# Mutating a minibinder against ribosome-binding factor A

The target was ribosome-binding factor A from Rickettsia rickettsii.

Target sequence: MKKLTKTHSHRQQKLASIINEALIEILRRGKMLDSRLFDCPLTITKVIVTTDLKIANCYFLPFNTKLTIDEIMDALNNSKNAIRNFITNKIHMKFSPDIRFHYDHGFDNAIKVAHLLKDL

Starting binder sequence: SRELRRVLRVARRELRRLKRRNKNPEIIERGRRMAAWLVLLHELGIADAETVELNIRAEMDRYADQ

In silico complex, binder last:
Amino acid sequence: MKKLTKTHSHRQQKLASIINEALIEILRRGKMLDSRLFDCPLTITKVIVTTDLKIANCYFLPFNTKLTIDEIMDALNNSKNAIRNFITNKIHMKFSPDIRFHYDHGFDNAIKVAHLLKDL
Amino acid sequence: SRELRRVLRVARRELRRLKRRNKNPEIIERGRRMAAWLVLLHELGIADAETVELNIRAEMDRYADQ
């Protein structure tokens, strides 16, 4: 049901908010992460948790970095266990979801649309 | 809009805090560019106001420590 339940499950939204805040914190302060991330500002744009609460899909955009998206993904994946452990300490549940990172293509799409409209 | 005014208020407040904590003009300028980037993401509908405000606070705090 697309509009669903007014609910987007309250638990999904609450968990997504906690994970969002925790990700932003560890990416800023986590010197134990892959060293490429220290000088690579990543903006977390949204976190979407699956209905079974087992997966958190975390979307990011890089800002002013020389790293490619592939290099950023590799650095995030190398840091995945540290990130998951940090997030687990922030949630008060028996387990934490698997953390999956995605480049947020919404920005590229928005720029593409703006460019097309400018030609009109 | 009400959300845009809220986000801009946070951006201005956090940039003022950055200027107090770090006098390096290059770092202040990086903070301005980051804040502008984050507000743009809100205006493009890519990130909601709460997420943008969290990112603004975290990034200005990072710049203040550099």

Every structure and outcome here was computed, not measured in an assay.

## 1. Positions 33, 34 and 59

We began with three binder mutations: R to Q at position 33, M to Q at position 34, and E to H at position 59. In helix 2, R33 grazed the target's F63 and M34 rested against it. In helix 3, E59 only brushed the target's L42. The prediction: binding improved over the starting design.

Both glutamines kept their predecessors' contacts, while H59 packed against the target's P41 and hydrogen-bonded to T43 and the L42 backbone. That made the histidine the likeliest contributor, though it was not tested alone. All three mutations were carried forward as the current lead.

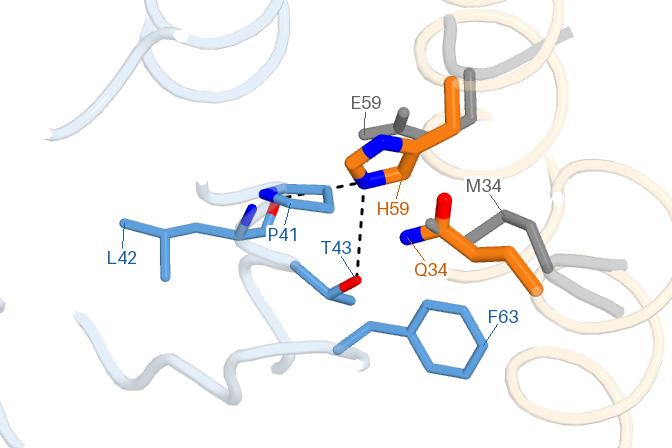
M to Q at position 34 and E to H at position 59 beside target P41, L42, T43 and F63, with old side chains gray, new ones orange and target residues blue. Dashes in these pictures mark polar contacts in a single prediction; the text goes by what most predictions agree on, which may be fewer bonds.

## 2. Positions 40 and 55

Next came L to M at position 40 and N to L at position 55. L40 lay against the target's F107, while N55 touched I24 and T43 and hydrogen-bonded to the I44 backbone. Introduced into the current lead, the pair produced a large loss in predicted binding.

No reliable pose emerged. A leucine side chain cannot hydrogen-bond, so giving up that backbone link was a plausible cause.

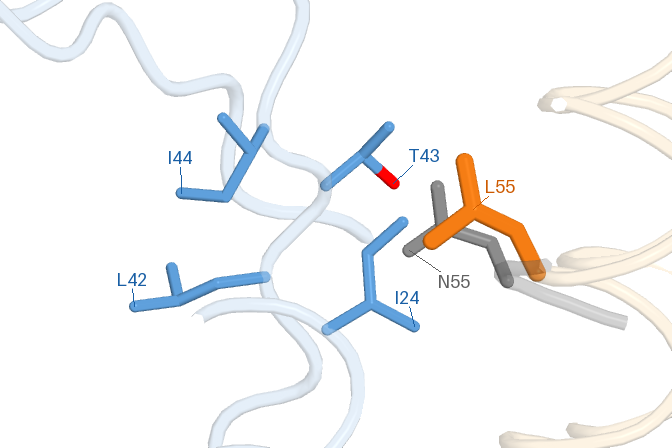
N to L at position 55, with target I24, L42, T43 and I44.

## 3. Positions 37 and 46

This variant changed W to L at position 37 and I to S at position 46. W37 spread across the target's T43, L61, F63 and F107, and I46, in the loop after helix 2, sat against T45, G106 and F107. Binding was expected to decrease sharply relative to the current lead.

L37 reached only F63 and I111. S46 kept F107 and hydrogen-bonded to the target's D104, but left T45 and G106. Both smaller side chains probably covered this largely hydrophobic surface less well.

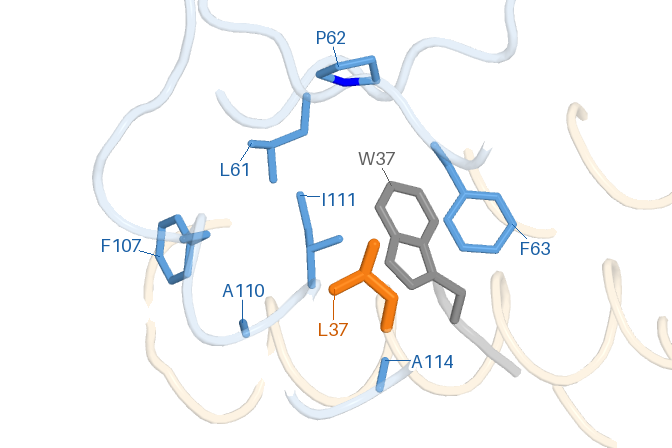
W to L at position 37, with target L61, F63, F107 and I111.

## 4. Positions 58 and 62

In helix 3, we had A to I at position 58 and R to K at position 62. Both original residues leaned on the target's R28, and R62 also reached P41. With these mutations introduced, predicted affinity fell steeply.

I58 added contact with the target's I24, while K62 kept R28 but lost P41. A branched side chain may have been too bulky where alanine had fitted, though the contacts alone did not explain so large a drop.

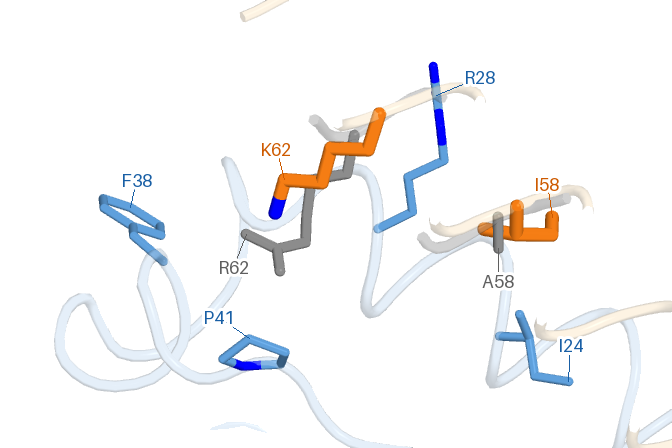
A to I at position 58 and R to K at position 62, with target I24, R28, F38 and P41.

## 5. Positions 33, 55 and 58

Here the mutations were Q to Y at position 33, N to G at position 55, and A to I at position 58. Q33 skimmed the target's F63, N55 bonded to the I44 backbone, and A58 touched R28. The variant was predicted to bind much less tightly.

It could not be placed on the target with confidence. Glycine removed the hydrogen-bonding side chain and tends to destabilize helices, but I58 was also a suspect.

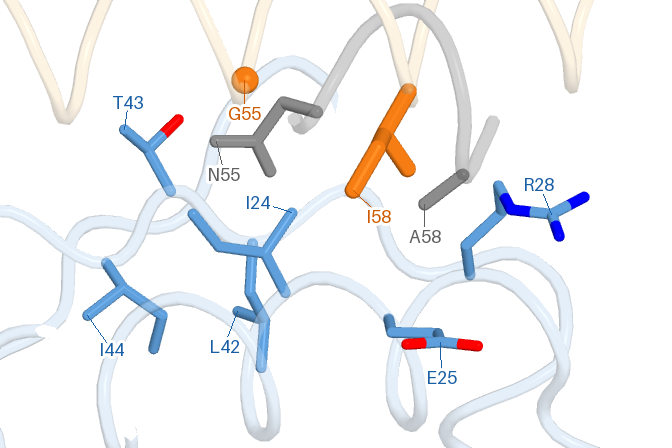
N to G at position 55 and A to I at position 58, with target I24, R28, T43 and I44.

## 6. Positions 30 and 59

We then looked at R to G at position 30 and H to L at position 59. R30 made glancing contact with the target's F63, while H59 engaged P41, L42 and T43. The computed result: binding deteriorated badly versus the current lead.

G30 had no lasting contact, and L59 touched the target's R28 instead of the histidine's partners. The missing hydrogen bonds probably mattered, and glycine may also have loosened helix 2.

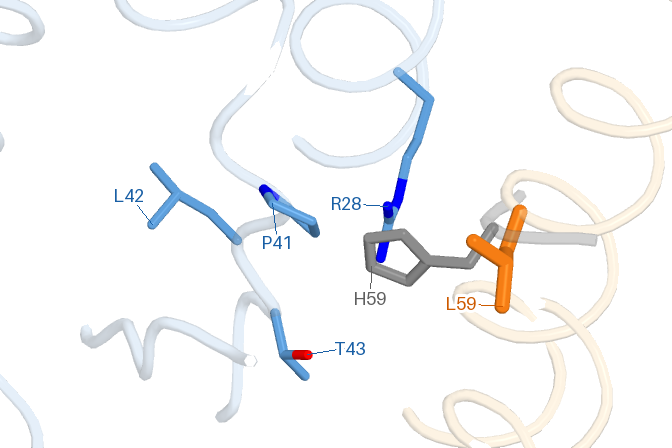
H to L at position 59, with target R28, P41, L42 and T43.

## 7. Positions 34 and 40

Helix 2 received Q to W at position 34 and L to F at position 40. Q34 had rested on the target's F63, and L40 on F107. Together, the mutations produced a loss in modelled binding.

W34 extended to the target's P41 and T43, but F40 only grazed F107 and I111. Perhaps the rigid ring fitted less snugly than leucine, outweighing anything the tryptophan added.

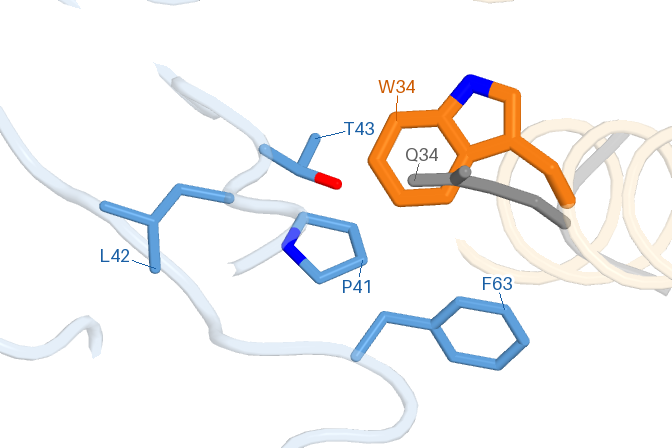
Q to W at position 34, with target P41, L42, T43 and F63.

## 8. Positions 55 and 63

This variant paired N to V at position 55 with Y to F at position 63. N55 held the target's I44 backbone, while the binder's Y63 lightly touched the target's P41 and F63. Binding was expected to drop far below that of the current lead.

There was no dependable pose to inspect. Y63 lost only a hydroxyl, so suspicion fell on valine, which lacks asparagine's hydrogen-bonding amide and suits helices poorly.

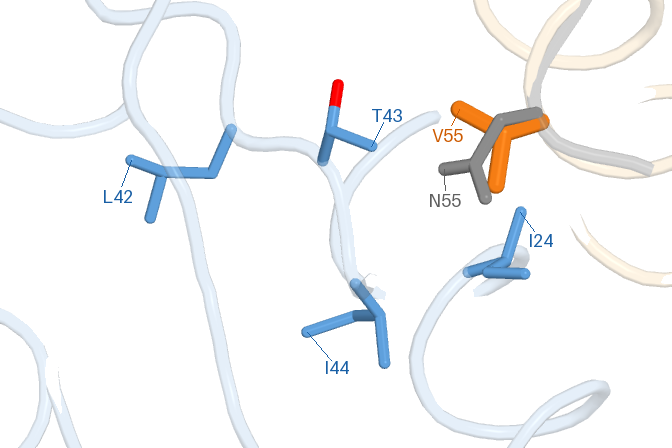
N to V at position 55, overlaid on the earlier design's pose, with target I24, L42, T43 and I44.

## 9. Positions 44 and 62

Next were L to A at position 44 and R to E at position 62. L44 packed against the target's F107 and A110, and R62 against R28 and P41. With both in place, predicted affinity fell.

E62 formed a salt bridge with R28 but left P41, while A44 lost F107 and scarcely reached A110. The new charge pair apparently could not make up for the lost packing.

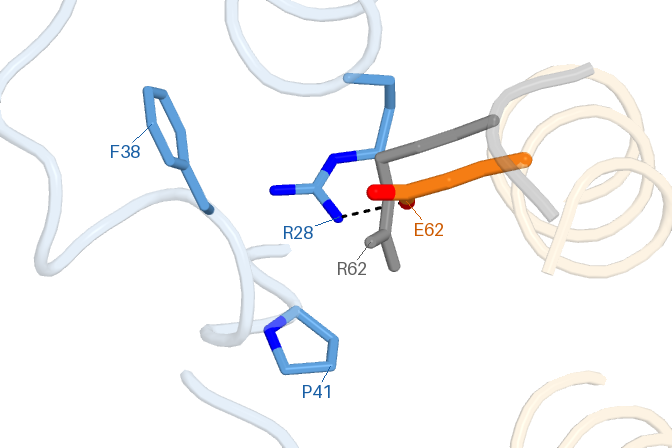
R to E at position 62, with target R28, F38 and P41.

## 10. Positions 34 and 46

We turned to Q to R at position 34 and I to M at position 46. Q34 contacted the target's F63, and I46 nestled against T45, G106 and F107. The prediction left the binder holding the target far less tightly.

With no trustworthy pose, the cause stayed open. Flexible methionine may have replaced isoleucine's compact shape poorly, or arginine's charge may have been unwelcome near F63.

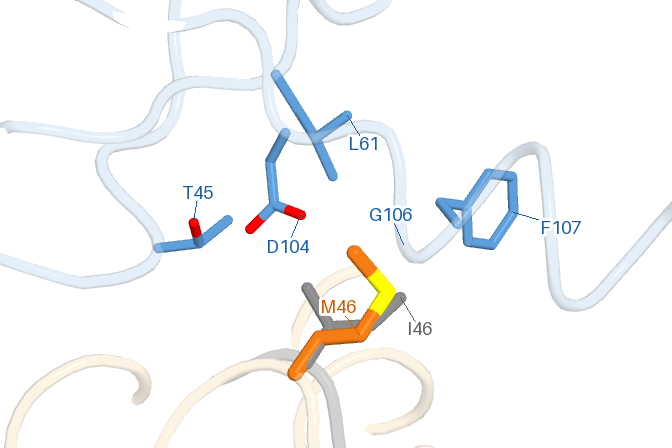
I to M at position 46, with target T45, G106 and F107.

## 11. Positions 46 and 54

This variant carried I to T at position 46 and L to Y at position 54. I46 occupied the target's T45, G106 and F107 patch, and L54, in helix 3, lay against E21 and I24. The forecast: binding deteriorated severely versus the current lead.

The binding position became uncertain. Threonine kept the branching but was smaller and more polar, while tyrosine may have crowded the target's helix.

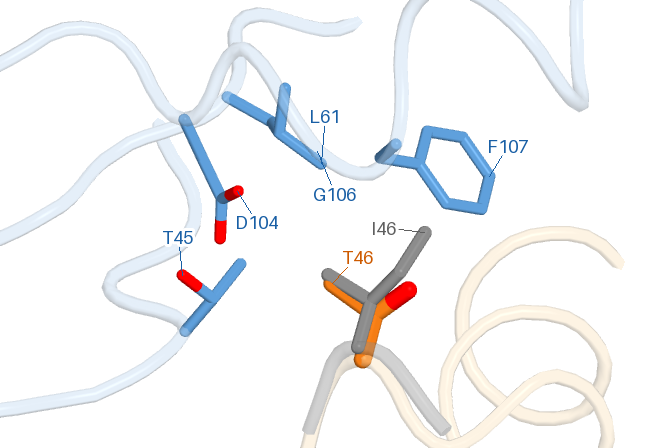
I to T at position 46, with target T45, G106 and F107.

## 12. Positions 41 and 62

Then came L to M at position 41 and R to F at position 62. L41 touched the target's L61 and F107, and R62 touched R28 and P41. Introduced into the current lead, they produced essentially no net change in predicted binding.

M41 kept only F107, while F62 packed against R28 and F38. Either both were tolerated or a gain offset a loss. Neither was carried forward.

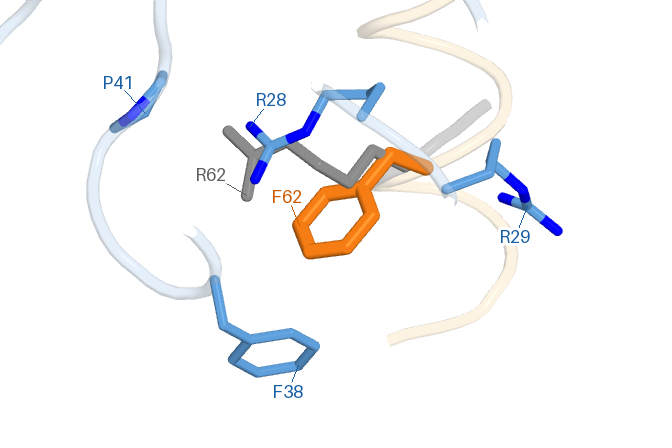
R to F at position 62, with target R28, F38 and P41.

## 13. Positions 37, 54 and 58

The mutations here were W to M at position 37, L to Y at position 54, and A to Q at position 58. W37 covered the target's T43, L61, F63 and F107, L54 met E21 and I24, and A58 met R28. Binding was expected to decrease greatly.

No convincing pose was found. Removing an aromatic ring from helix 2 and adding bulk to helix 3 could each have spoiled the fit.

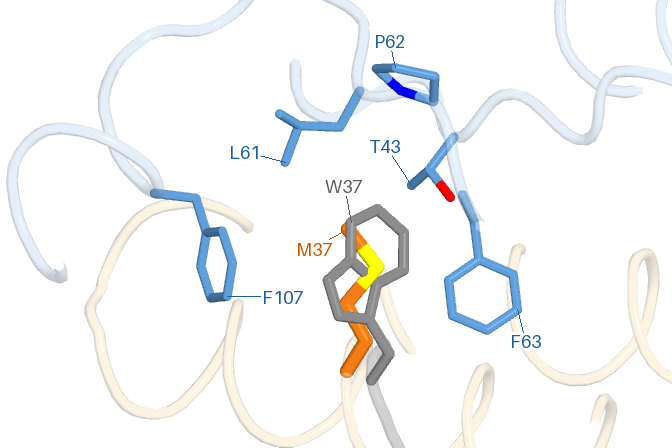
W to M at position 37, with target T43, L61, F63 and F107.

## 14. Positions 6 and 37

We next had R to E at position 6 and W to F at position 37. R6, in helix 1, had no lasting target contact, while W37 spanned the target's T43, L61, F63 and F107. With these introduced, predicted affinity rose.

F37 gave up T43 but kept L61, F63 and F107, suggesting that a smaller aromatic ring suited this hydrophobic patch. E6 stayed off the interface, though it might have helped by reducing the binder's positive charge. Both joined the current lead.

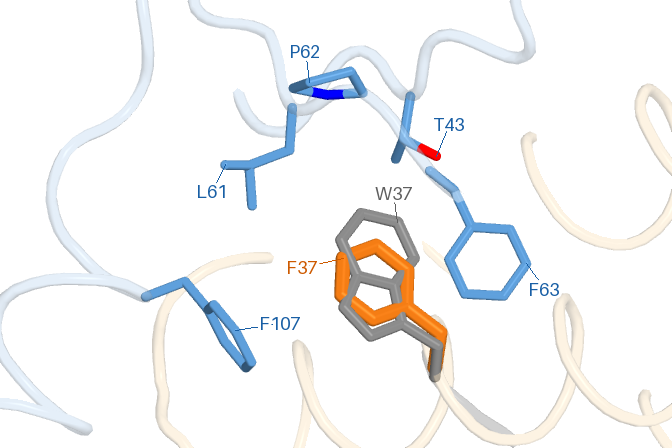
W to F at position 37, with target T43, L61, F63 and F107.

## 15. Positions 43 and 62

This variant combined E to V at position 43 with R to W at position 62. The binder's E43 made no persistent contact, and R62 now hydrogen-bonded to the backbone of the target's F38. The binder was predicted to hold the target more tightly.

V43 remained out of contact, while W62 packed against the target's R28. Nearby, the binder's D61 gained a salt bridge and a backbone hydrogen bond with R29, although H59 lost its bond to T43. Swapping a positive charge for a broad ring plausibly suited these target arginines, but V43 could have contributed indirectly. Both mutations entered the current lead.

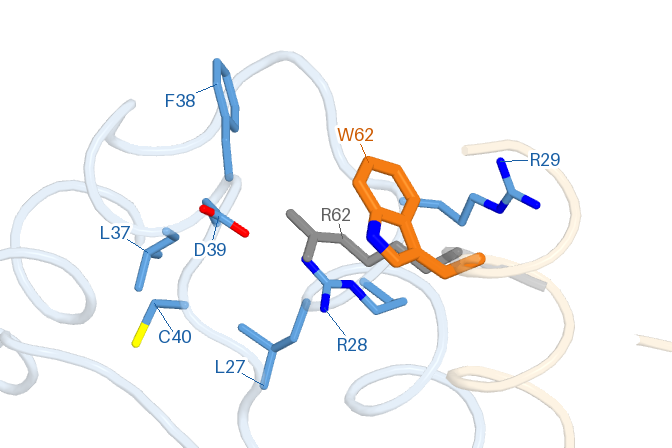
R to W at position 62, with target R28, R29 and F38.

## 16. Positions 58 and 62

Now we had A to W at position 58 and W to E at position 62. A58 just brushed the target's I24 and R28, and W62 lay against R28. The modelled outcome: binding deteriorated sharply versus the current lead.

Yet W58 reached I24, E25, R28 and R29, and E62 formed a salt bridge with R28. The binder's D61 lost its backbone bond to R29, hinting that the bulk at 58 displaced helix 3. Losing the ring at 62 may also have hurt.

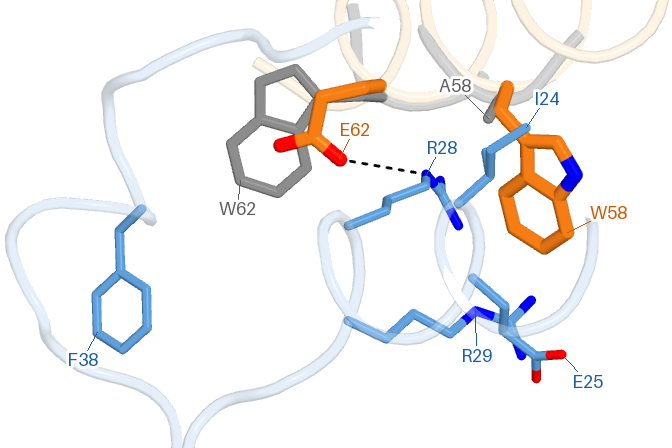
A to W at position 58 and W to E at position 62, with target I24, E25, R28 and R29.

## 17. Positions 22, 50 and 52

These mutations were N to S at position 22, E to K at position 50, and V to A at position 52. Only E50 had a steady contact, a hydrogen bond to the target's S17. Together they left predicted binding about level with the current lead.

K50 kept that bond, probably because a serine hydroxyl can partner either charge. S22 and A52 stayed off the target, and the binder's D61 lost its links to R29 without evident net cost. The current lead was unchanged.

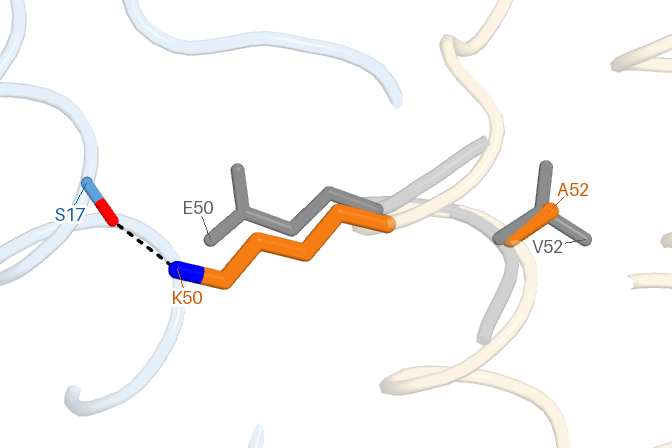
E to K at position 50 and V to A at position 52, with target S17.

## 18. Positions 46 and 63

We then considered I to R at position 46 and Y to I at position 63. I46 sat on the target's T45, G106 and F107, and the binder's Y63 grazed the target's F63. Binding was expected to decrease relative to the current lead.

R46 kept G106 and F107 and formed a salt bridge with D104, but it left T45 and approached the target's positively charged K46. Repulsion and poorer packing may have outweighed the bridge. I63 made no stable contact.

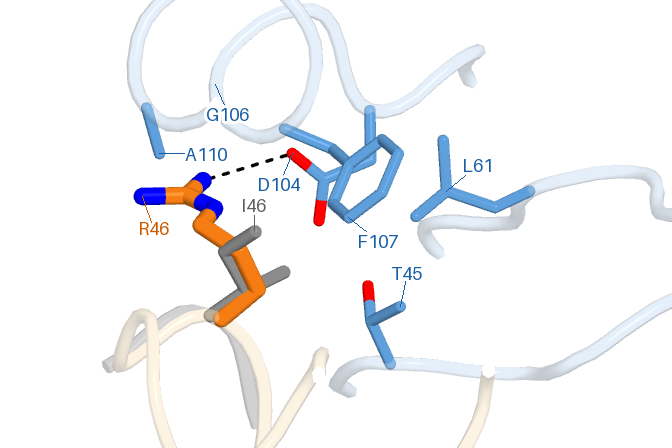
I to R at position 46, with target T45, D104, G106 and F107.

## 19. Positions 55, 59 and 61

Helix 3 received N to V at position 55, H to W at position 59, and D to K at position 61. N55 and H59 bonded to the target's backbone at I44 and L42 respectively, and D61 paired with R29. With all three introduced, predicted affinity fell heavily.

V55 and W59 preserved the packing but lost both backbone hydrogen bonds. K61 put a positive charge near the target's R28, and the salt bridges from D61 and D65 to R29 vanished. Packing alone apparently could not replace these polar links.

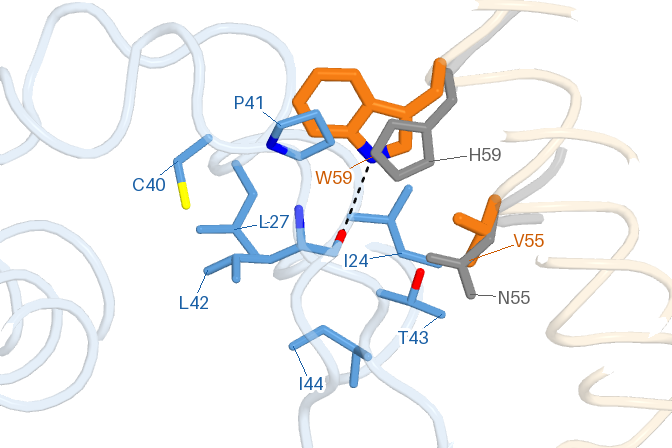
N to V at position 55 and H to W at position 59, with target I24, P41, L42, T43 and I44.

## What the predictions favored

The best design was variant 15, which retained the mutations of variants 1 and 14. Its modelled interface was confident, and its predicted binding far exceeded that of the start.

Final binder sequence: SRELREVLRVARRELRRLKRRNKNPEIIERGRQQAAFLVLLHVLGIADAETVELNIRAHMDWYADQ

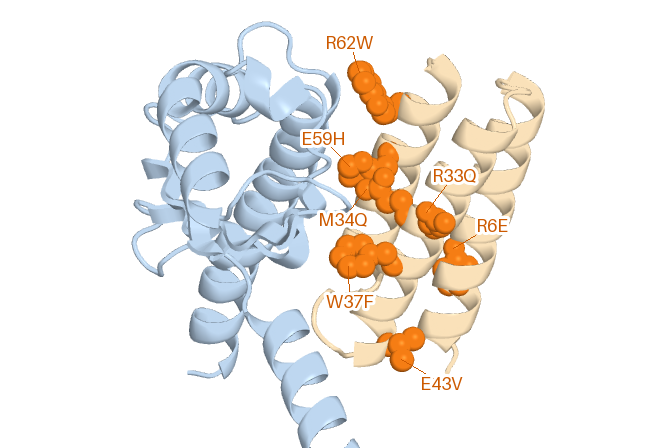
The whole final complex, with the target pale blue, the binder pale orange and side chains that differ from the start as orange spheres.

Because mutations always came in groups, the preference at each position remained an inference.

Over the target's L61, F63, F107 and A110, the predictions favored hydrophobic side chains: an aromatic at binder position 37, preferably phenylalanine, with leucines at 40, 41 and 44. At 46 they favored isoleucine, which covered T45, G106 and F107.

Along the target's strand at L42 to I44, they favored side chains that hydrogen-bond to its backbone, namely N55 and H59. Nearby, L54 covered the target's I24, and position 58 did best as a small alanine. Facing the target's R28 and R29, the favored arrangement was tryptophan at 62 with acidic residues at 61 and 65.

The predictions argued against removing those backbone hydrogen bonds, enlarging 54 or 58, shrinking 44, replacing I46, or placing positive charge at 61. Extra contacts and new salt bridges did not by themselves secure better predicted binding.